The target was a heme-binding protein from Alphaproteobacteria.

Target sequence: MKSLTRQIIAPGTALEIVQTALADARGQGLEVAVAVTDPFGVLAAFGKTDGALASVGTFAQDKAYTAGLQGKSTKAFGERMASSPSLTMGLASRERFLVWGGGVSIWEGDACIGGLGVSGAQDHEDIAIAEAAIRAVGLEPR

Starting minibinder sequence: DVEEIKKSIEKALESPKMYKALNIVQLGIYSFLDDEGKAKEILKLLEDYEKRKDLSPEAYEGIRSMKSVVEEKLAQ

Co-folded model of the target and the binder:
Amino acid sequence: MKSLTRQIIAPGTALEIVQTALADARGQGLEVAVAVTDPFGVLAAFGKTDGALASVGTFAQDKAYTAGLQGKSTKAFGERMASSPSLTMGLASRERFLVWGGGVSIWEGDACIGGLGVSGAQDHEDIAIAEAAIRAVGLEPR
Amino acid sequence: DVEEIKKSIEKALESPKMYKALNIVQLGIYSFLDDEGKAKEILKLLEDYEKRKDLSPEAYEGIRSMKSVVEEKLAQ
Repeated sequence: MKSLTRQIIAPGTALEIVQTALADARGQGLEVAVAVTDPFGVLAAFGKTDGALASVGTFAQDKAYTAGLQGKSTKAFGERMASSPSLTMGLASRERFLVWGGGVSIWEGDACIGGLGVSGAQDHEDIAIAEAAIRAVGLEPR
Repeated sequence: DVEEIKKSIEKALESPKMYKALNIVQLGIYSFLDDEGKAKEILKLLEDYEKRKDLSPEAYEGIRSMKSVVEEKLAQ
């Protein structure tokens, strides 16, 4: 046929992931912003802890955008982009792609259904919060 | 060389789109990570930036991200 079916994260699930990540951050005394996009990079859910700085909200959204579109973590994307000068220059020409840790792709079976971004804490804390929130709703982080 | 990374960070800190500039600097760091001596020099440089009291939260997040990449490589 002339078209494809593509699974995208349900808005309710996106909100649940954001709420779970925010609760996790609050429990650790961390100030973060959290965003979920669908696999087309369209924002599906967003939230911040009360003390999160405004700037980290943009970073969380760009991490989610990057992970959702690429179907891989922002760290893995960065490694690939560094692998040749042409890929590095390709990244330099894009407005929103971000290679900072804390972006994680969201998978249901073999389908990437979106991306999650967490910003505001240490790199490893952002990643851990992201991965745990995805697993908490029964989905797979990559 | 490591001095090139330092110059790149300083340029990025002056950029009107600092986080995007720091994002690109991070990609440049990868080319040094196979040399353990250079990776250690870069880690020291990043630790020195972390100790500064005058950087924006955006700059600190970029520095932490670079440091994480270098630390992961050195732990291997």

All structures and outcomes here were predicted by computation, not measured.

## Mutant 1: S68G

S68G likely made a better binder than the starting design. In the binder's fourth helix, S68 had hydrogen-bonded to target K75 and D123, which glycine only grazed. Nearby, however, binder R64 gained packing against target A121, and binder K67 a hydrogen bond to target Q122. Removing the side chain may have let the helix settle closer. This mutant became the parent.

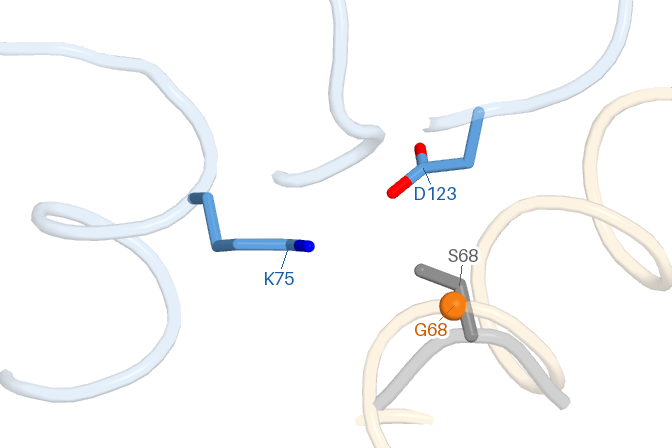
S68G beside target K75 and D123, with the old side chain gray, the new residue orange and target residues blue. Throughout, dashed lines are the polar contacts of just the one model drawn; the description keeps to bonds found in a majority of the models.

## Mutant 2: K17I, L27G, E58L

The computed verdict on K17I, L27G and E58L was strongly detrimental. Binder loop residue K17 had formed a salt bridge with target E95, and E58, in helix 4, had rested on target F59. L27, in helix 2, had nestled among target G78, M81, A82, T88, L91 and V99. The mutant could not be placed reliably. Emptying that largely nonpolar patch was a plausible cause, though not an isolated one.

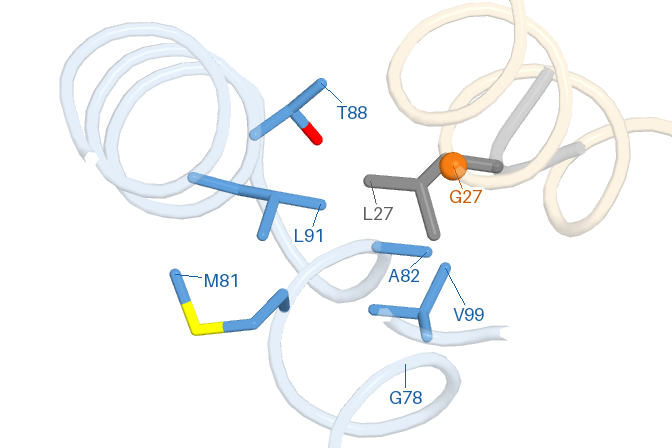
L27G amid target G78, M81, A82, T88, L91 and V99.

## Mutant 3: E41K, P57A, S65Q

Together, E41K, P57A and S65Q greatly weakened the predicted interaction. E41, in binder helix 3, had made no consistent target contact. In helix 4, P57 had touched target L53, while S65 had lain against target W100 and hydrogen-bonded to the backbone of G101. No dependable binding mode emerged to show which substitution mattered.

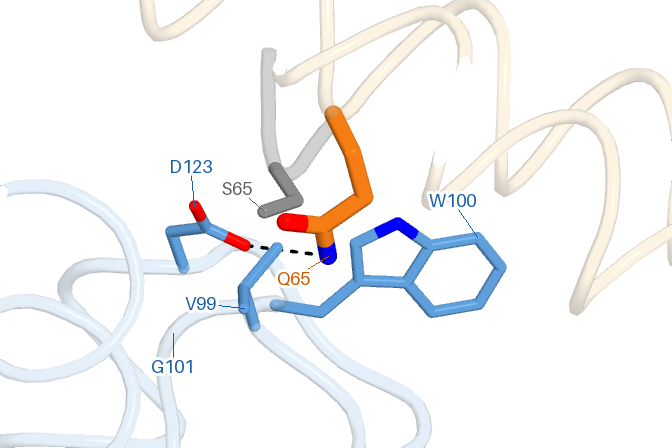
S65Q with target V99, W100, G101 and D123.

## Mutant 4: L27D, G62S, E72I

What L27D, G62S and E72I did to modelled binding was weaken it sharply. The mutant's placement was uncertain, leaving only chemical suspicions. Aspartate brought a charge to leucine's nonpolar site, isoleucine could not keep binder E72's salt bridge to target K75, and serine added bulk where binder G62 had skimmed target W100.

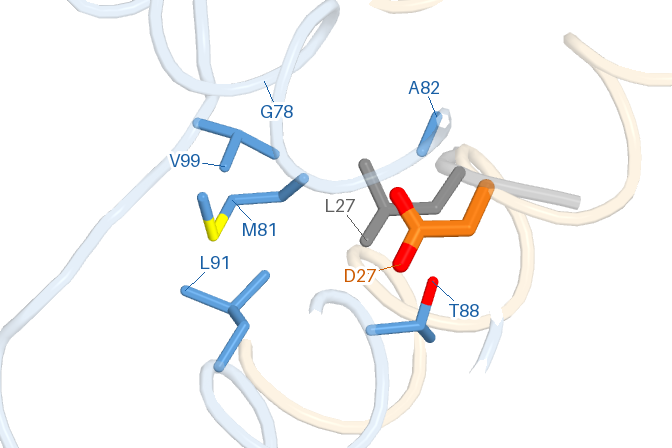
L27D, laid onto the parent's pose, near target M81, A82, L91 and V99.

## Mutant 5: Y30R, E61Y, E72H

Against the parent, the Y30R, E61Y and E72H mutant was predicted to bind far more weakly. Binder Y30 had leaned on target E79 and A82. Binder E61 had paired with target K63 and hydrogen-bonded to S119 and the G120 backbone. Both its salt bridge and binder E72's depended on negative charges now removed, but without a trustworthy complex the cause stayed unresolved.

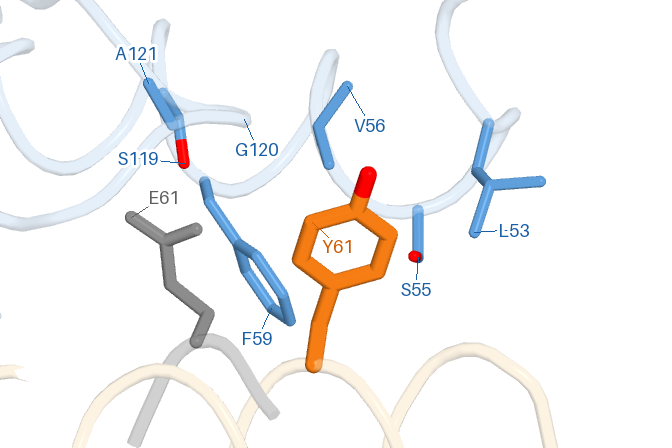
E61Y near target F59, S119, G120 and A121.

## Mutant 6: P57A, S65Q, G68S

By the model's reckoning, P57A, S65Q and G68S made a much weaker binder. Alanine scarcely reached target L53, while binder Q65 and S68 both hydrogen-bonded to target D123. Helix 2 gained hydrogen bonds too, but its Q26 lost the target V99 backbone, its Y19 lost target W100, and its L27 lost target A82. The new bonds may have come at the cost of overall fit.

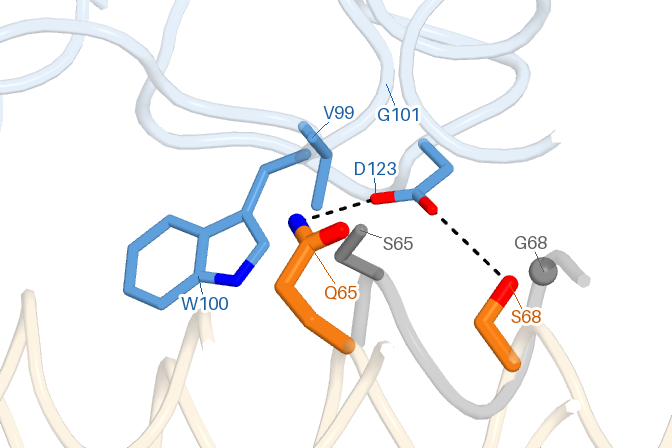
S65Q and G68S with target V99, W100, G101 and D123.

## Mutant 7: Y19W, E50Q, E58F

Y19W, E50Q and E58F likely made a far poorer binder than the parent. The new tryptophan met target F59 and W100, and the phenylalanine met target S55 and F59. However, binder Y19's hydrogen bond to the target E95 backbone disappeared, as did those from binder E50 and K67 to target Q122. Extra aromatic surface apparently did not compensate.

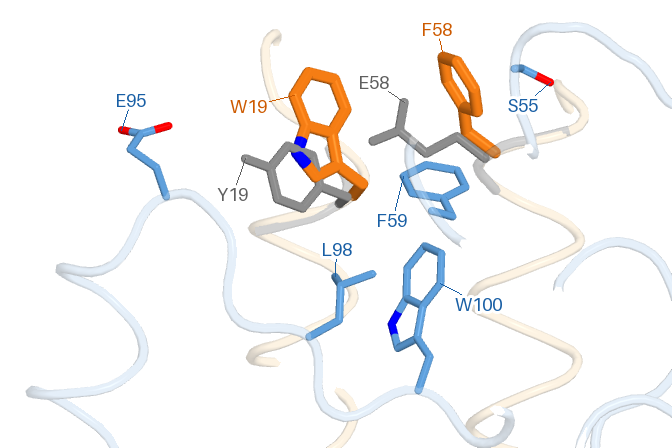
Y19W and E58F with target S55, F59, E95, L98 and W100.

## Mutant 8: G68N

The prediction for G68N came out strongly detrimental. Asparagine hydrogen-bonded to target D123, but binder E50 lost its bond to target Q122, and binder E61 its bond to the target G120 backbone. As with serine, a side chain here seemed to win a local contact while disturbing others.

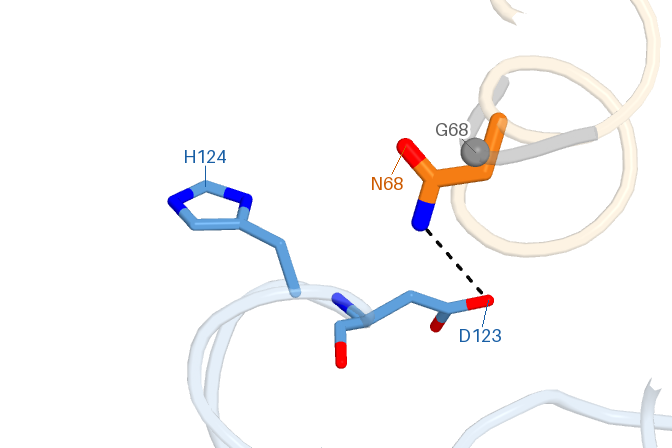
G68N beside target D123 and H124.

## Mutant 9: E61Q

E61Q left the predicted interaction about the same, and the parent was kept. Glutamine gave up the salt bridge to target K63 but also removed a negative charge near target D126. It stayed against target F59 and W100 and bonded to the A121 backbone, which binder R64 released. These trades may have cancelled, suggesting that the charge was dispensable.

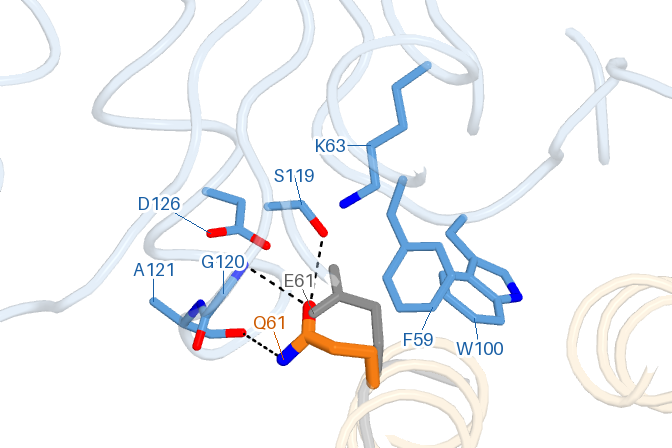
E61Q among target F59, K63, W100, A121 and D126.

## Mutant 10: S65Q

The effect of S65Q alone was to weaken predicted binding severely, leaving no reliable bound arrangement. Serine had fitted against target W100 while reaching the G101 backbone, and glutamine was probably too long to do likewise. This substitution could have sufficed to explain the earlier mutants containing it.

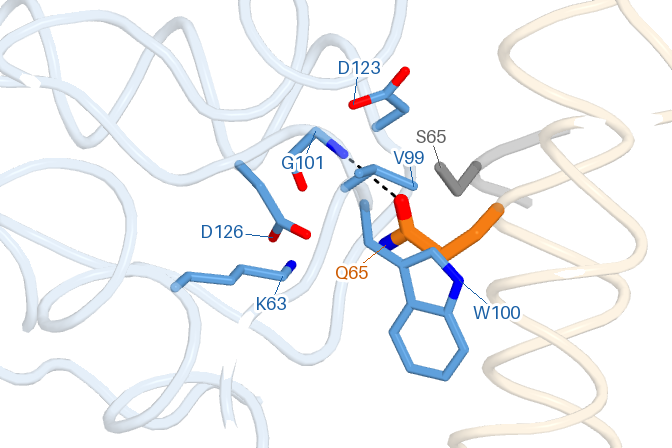
S65Q near target K63, W100, G101 and D123.

## Mutant 11: Y19A, I24M, E61P

Compared with the parent, the Y19A, I24M and E61P mutant was expected to bind more tightly. In binder helix 2, methionine reached target T88, L91 and A92, where isoleucine had touched only A92. Binder A19 and P61 both sat against target F59 and W100, without their predecessors' polar bonds, and binder P57 left target L53. Better nonpolar fit may have outweighed those losses, although no single substitution could be credited. All three joined S68G in the new parent.

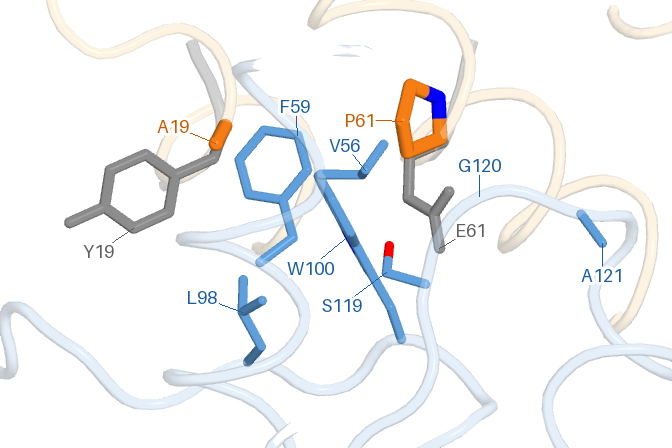
E61P and Y19A around target F59, L98, W100 and S119.

## Mutant 12: Q26F

The model judged Q26F a much weaker binder. In binder helix 2, glutamine had hydrogen-bonded to the target V99 backbone. Phenylalanine lay against target V99 and W100, but its ring could not supply that bond. Binder S65 and K67 also lost their bonds to target G101 and Q122, respectively, suggesting that the disturbance spread.

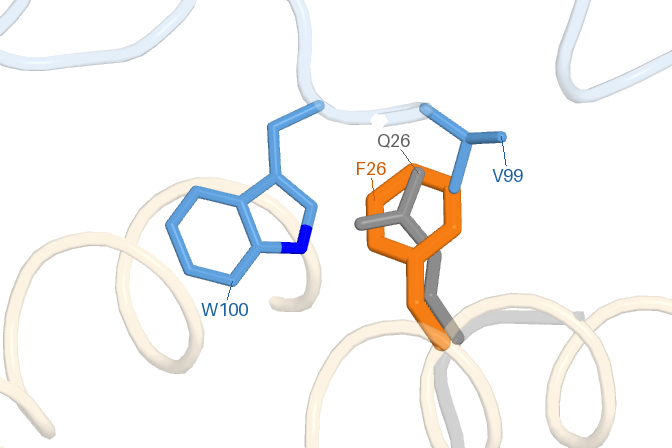
Q26F beside target V99 and W100.

## Mutant 13: S65H

S65H likely gave a poorer binder than the parent. Histidine stayed against target W100 and hydrogen-bonded to target K63 and D123, but gave up the G101 backbone. Binder A19, E50 and E58 also lost contacts. Again, the site seemed to suit a small side chain.

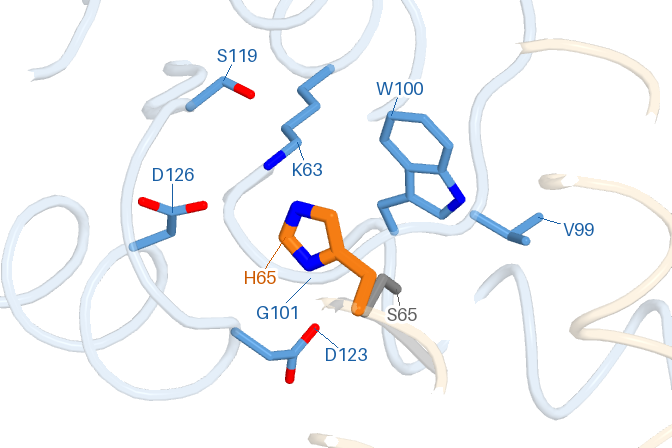
S65H with target K63, W100, G101 and D123.

## Mutant 14: E50S

For E50S, the computed verdict was detrimental. From binder helix 3, glutamate had hydrogen-bonded to target Q122, which serine was presumably too short to reach. Binder K67 lost its bond to the same residue, and a new salt bridge between binder K20 and target E95 apparently did not cover the loss.

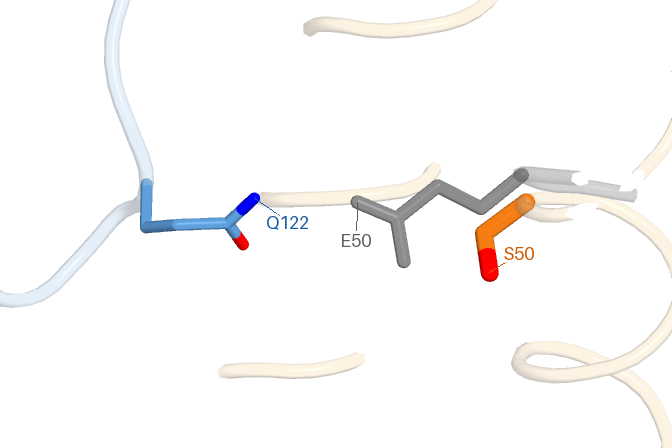
E50S beside target Q122.

## Mutant 15: G68S

The reversion G68S weakened the modelled interaction. Serine pressed against target D123, which glycine had only brushed, while binder S65 and K67 lost their hydrogen bonds to target G101 and Q122. Even a small side chain here appeared to unsettle helix 4.

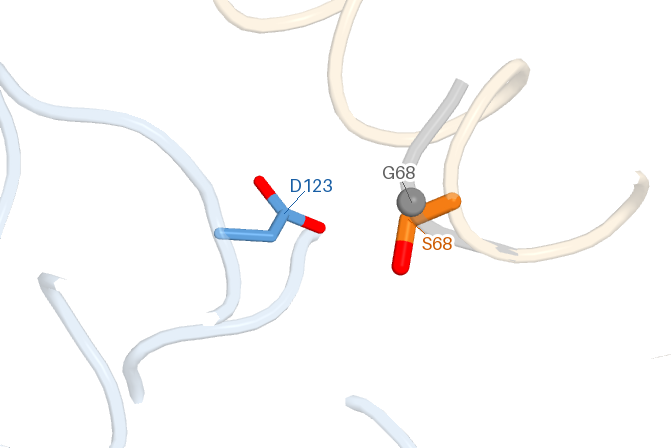
G68S beside target D123.

## Mutant 16: S65Q

What S65Q did in this parent was again to weaken predicted binding greatly. No convincing complex emerged, so glutamine's contacts were unknown. The substitutions at binder positions 19, 24 and 61 had seemingly made no extra room where serine met target W100 and G101.

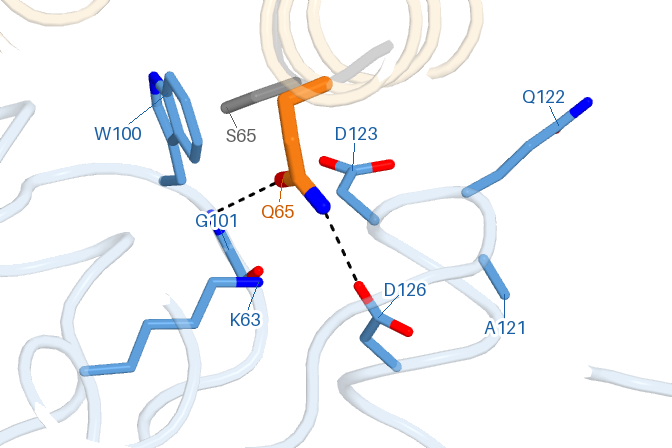
S65Q near target W100, G101, Q122 and D123.

## Mutant 17: N23Q

Set against the parent, N23Q was predicted to bind more tightly. In binder helix 2, asparagine had touched target L98 and hydrogen-bonded to the F97 and V99 backbones. Glutamine, one methylene longer, kept the V99 bond and spread across target L98, V99 and W100. That reach may have outweighed losing the F97 bond and some packing by binder M24, Q26 and L27. The substitution was kept.

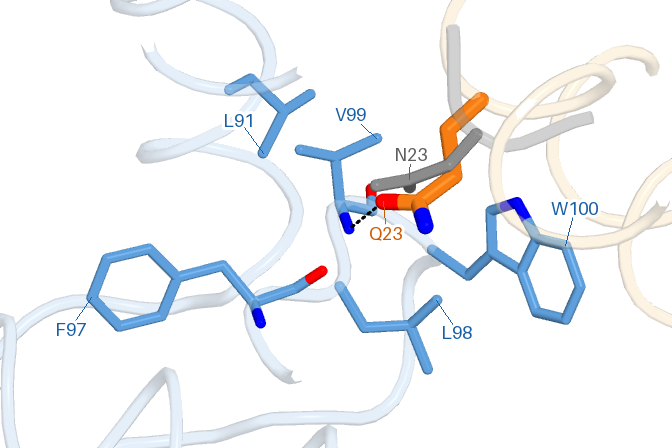
N23Q with target F97, L98, V99 and W100.

## What the predictions favored

The best design was mutant 17, carrying Y19A, N23Q, I24M, E61P and S68G. It was predicted to bind far better than the start, with a confidently modelled interface.

Final sequence: DVEEIKKSIEKALESPKMAKALQMVQLGIYSFLDDEGKAKEILKLLEDYEKRKDLSPEAYPGIRSMKGVVEEKLAQ

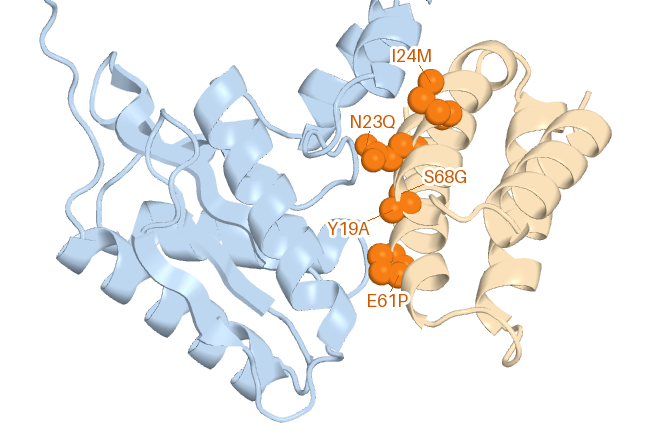
The final complex, with the target pale blue, the binder pale orange and side chains that differ from the start as orange spheres.

The predictions favored nonpolar side chains at two sites: binder M24 and L27 on the target patch spanning M81 to A92, and compact A19 and P61 against target F59 and W100. That evidence came largely from combined substitutions. They also favored polar side chains of the right length: glutamines at binder 23 and 26 for the target V99 backbone, serine at binder 65 for the target G101 backbone, and glutamate at binder 50, alongside K67, for target Q122. Binder position 68 did best as glycine.

The predictions argued against bulk at binder 65 or 68, phenylalanine at 26, a shorter side chain at 50 and, less certainly, removing or charging the side chain at 27. New contacts often failed to help when existing hydrogen bonds to the target's backbone or Q122 were lost in exchange.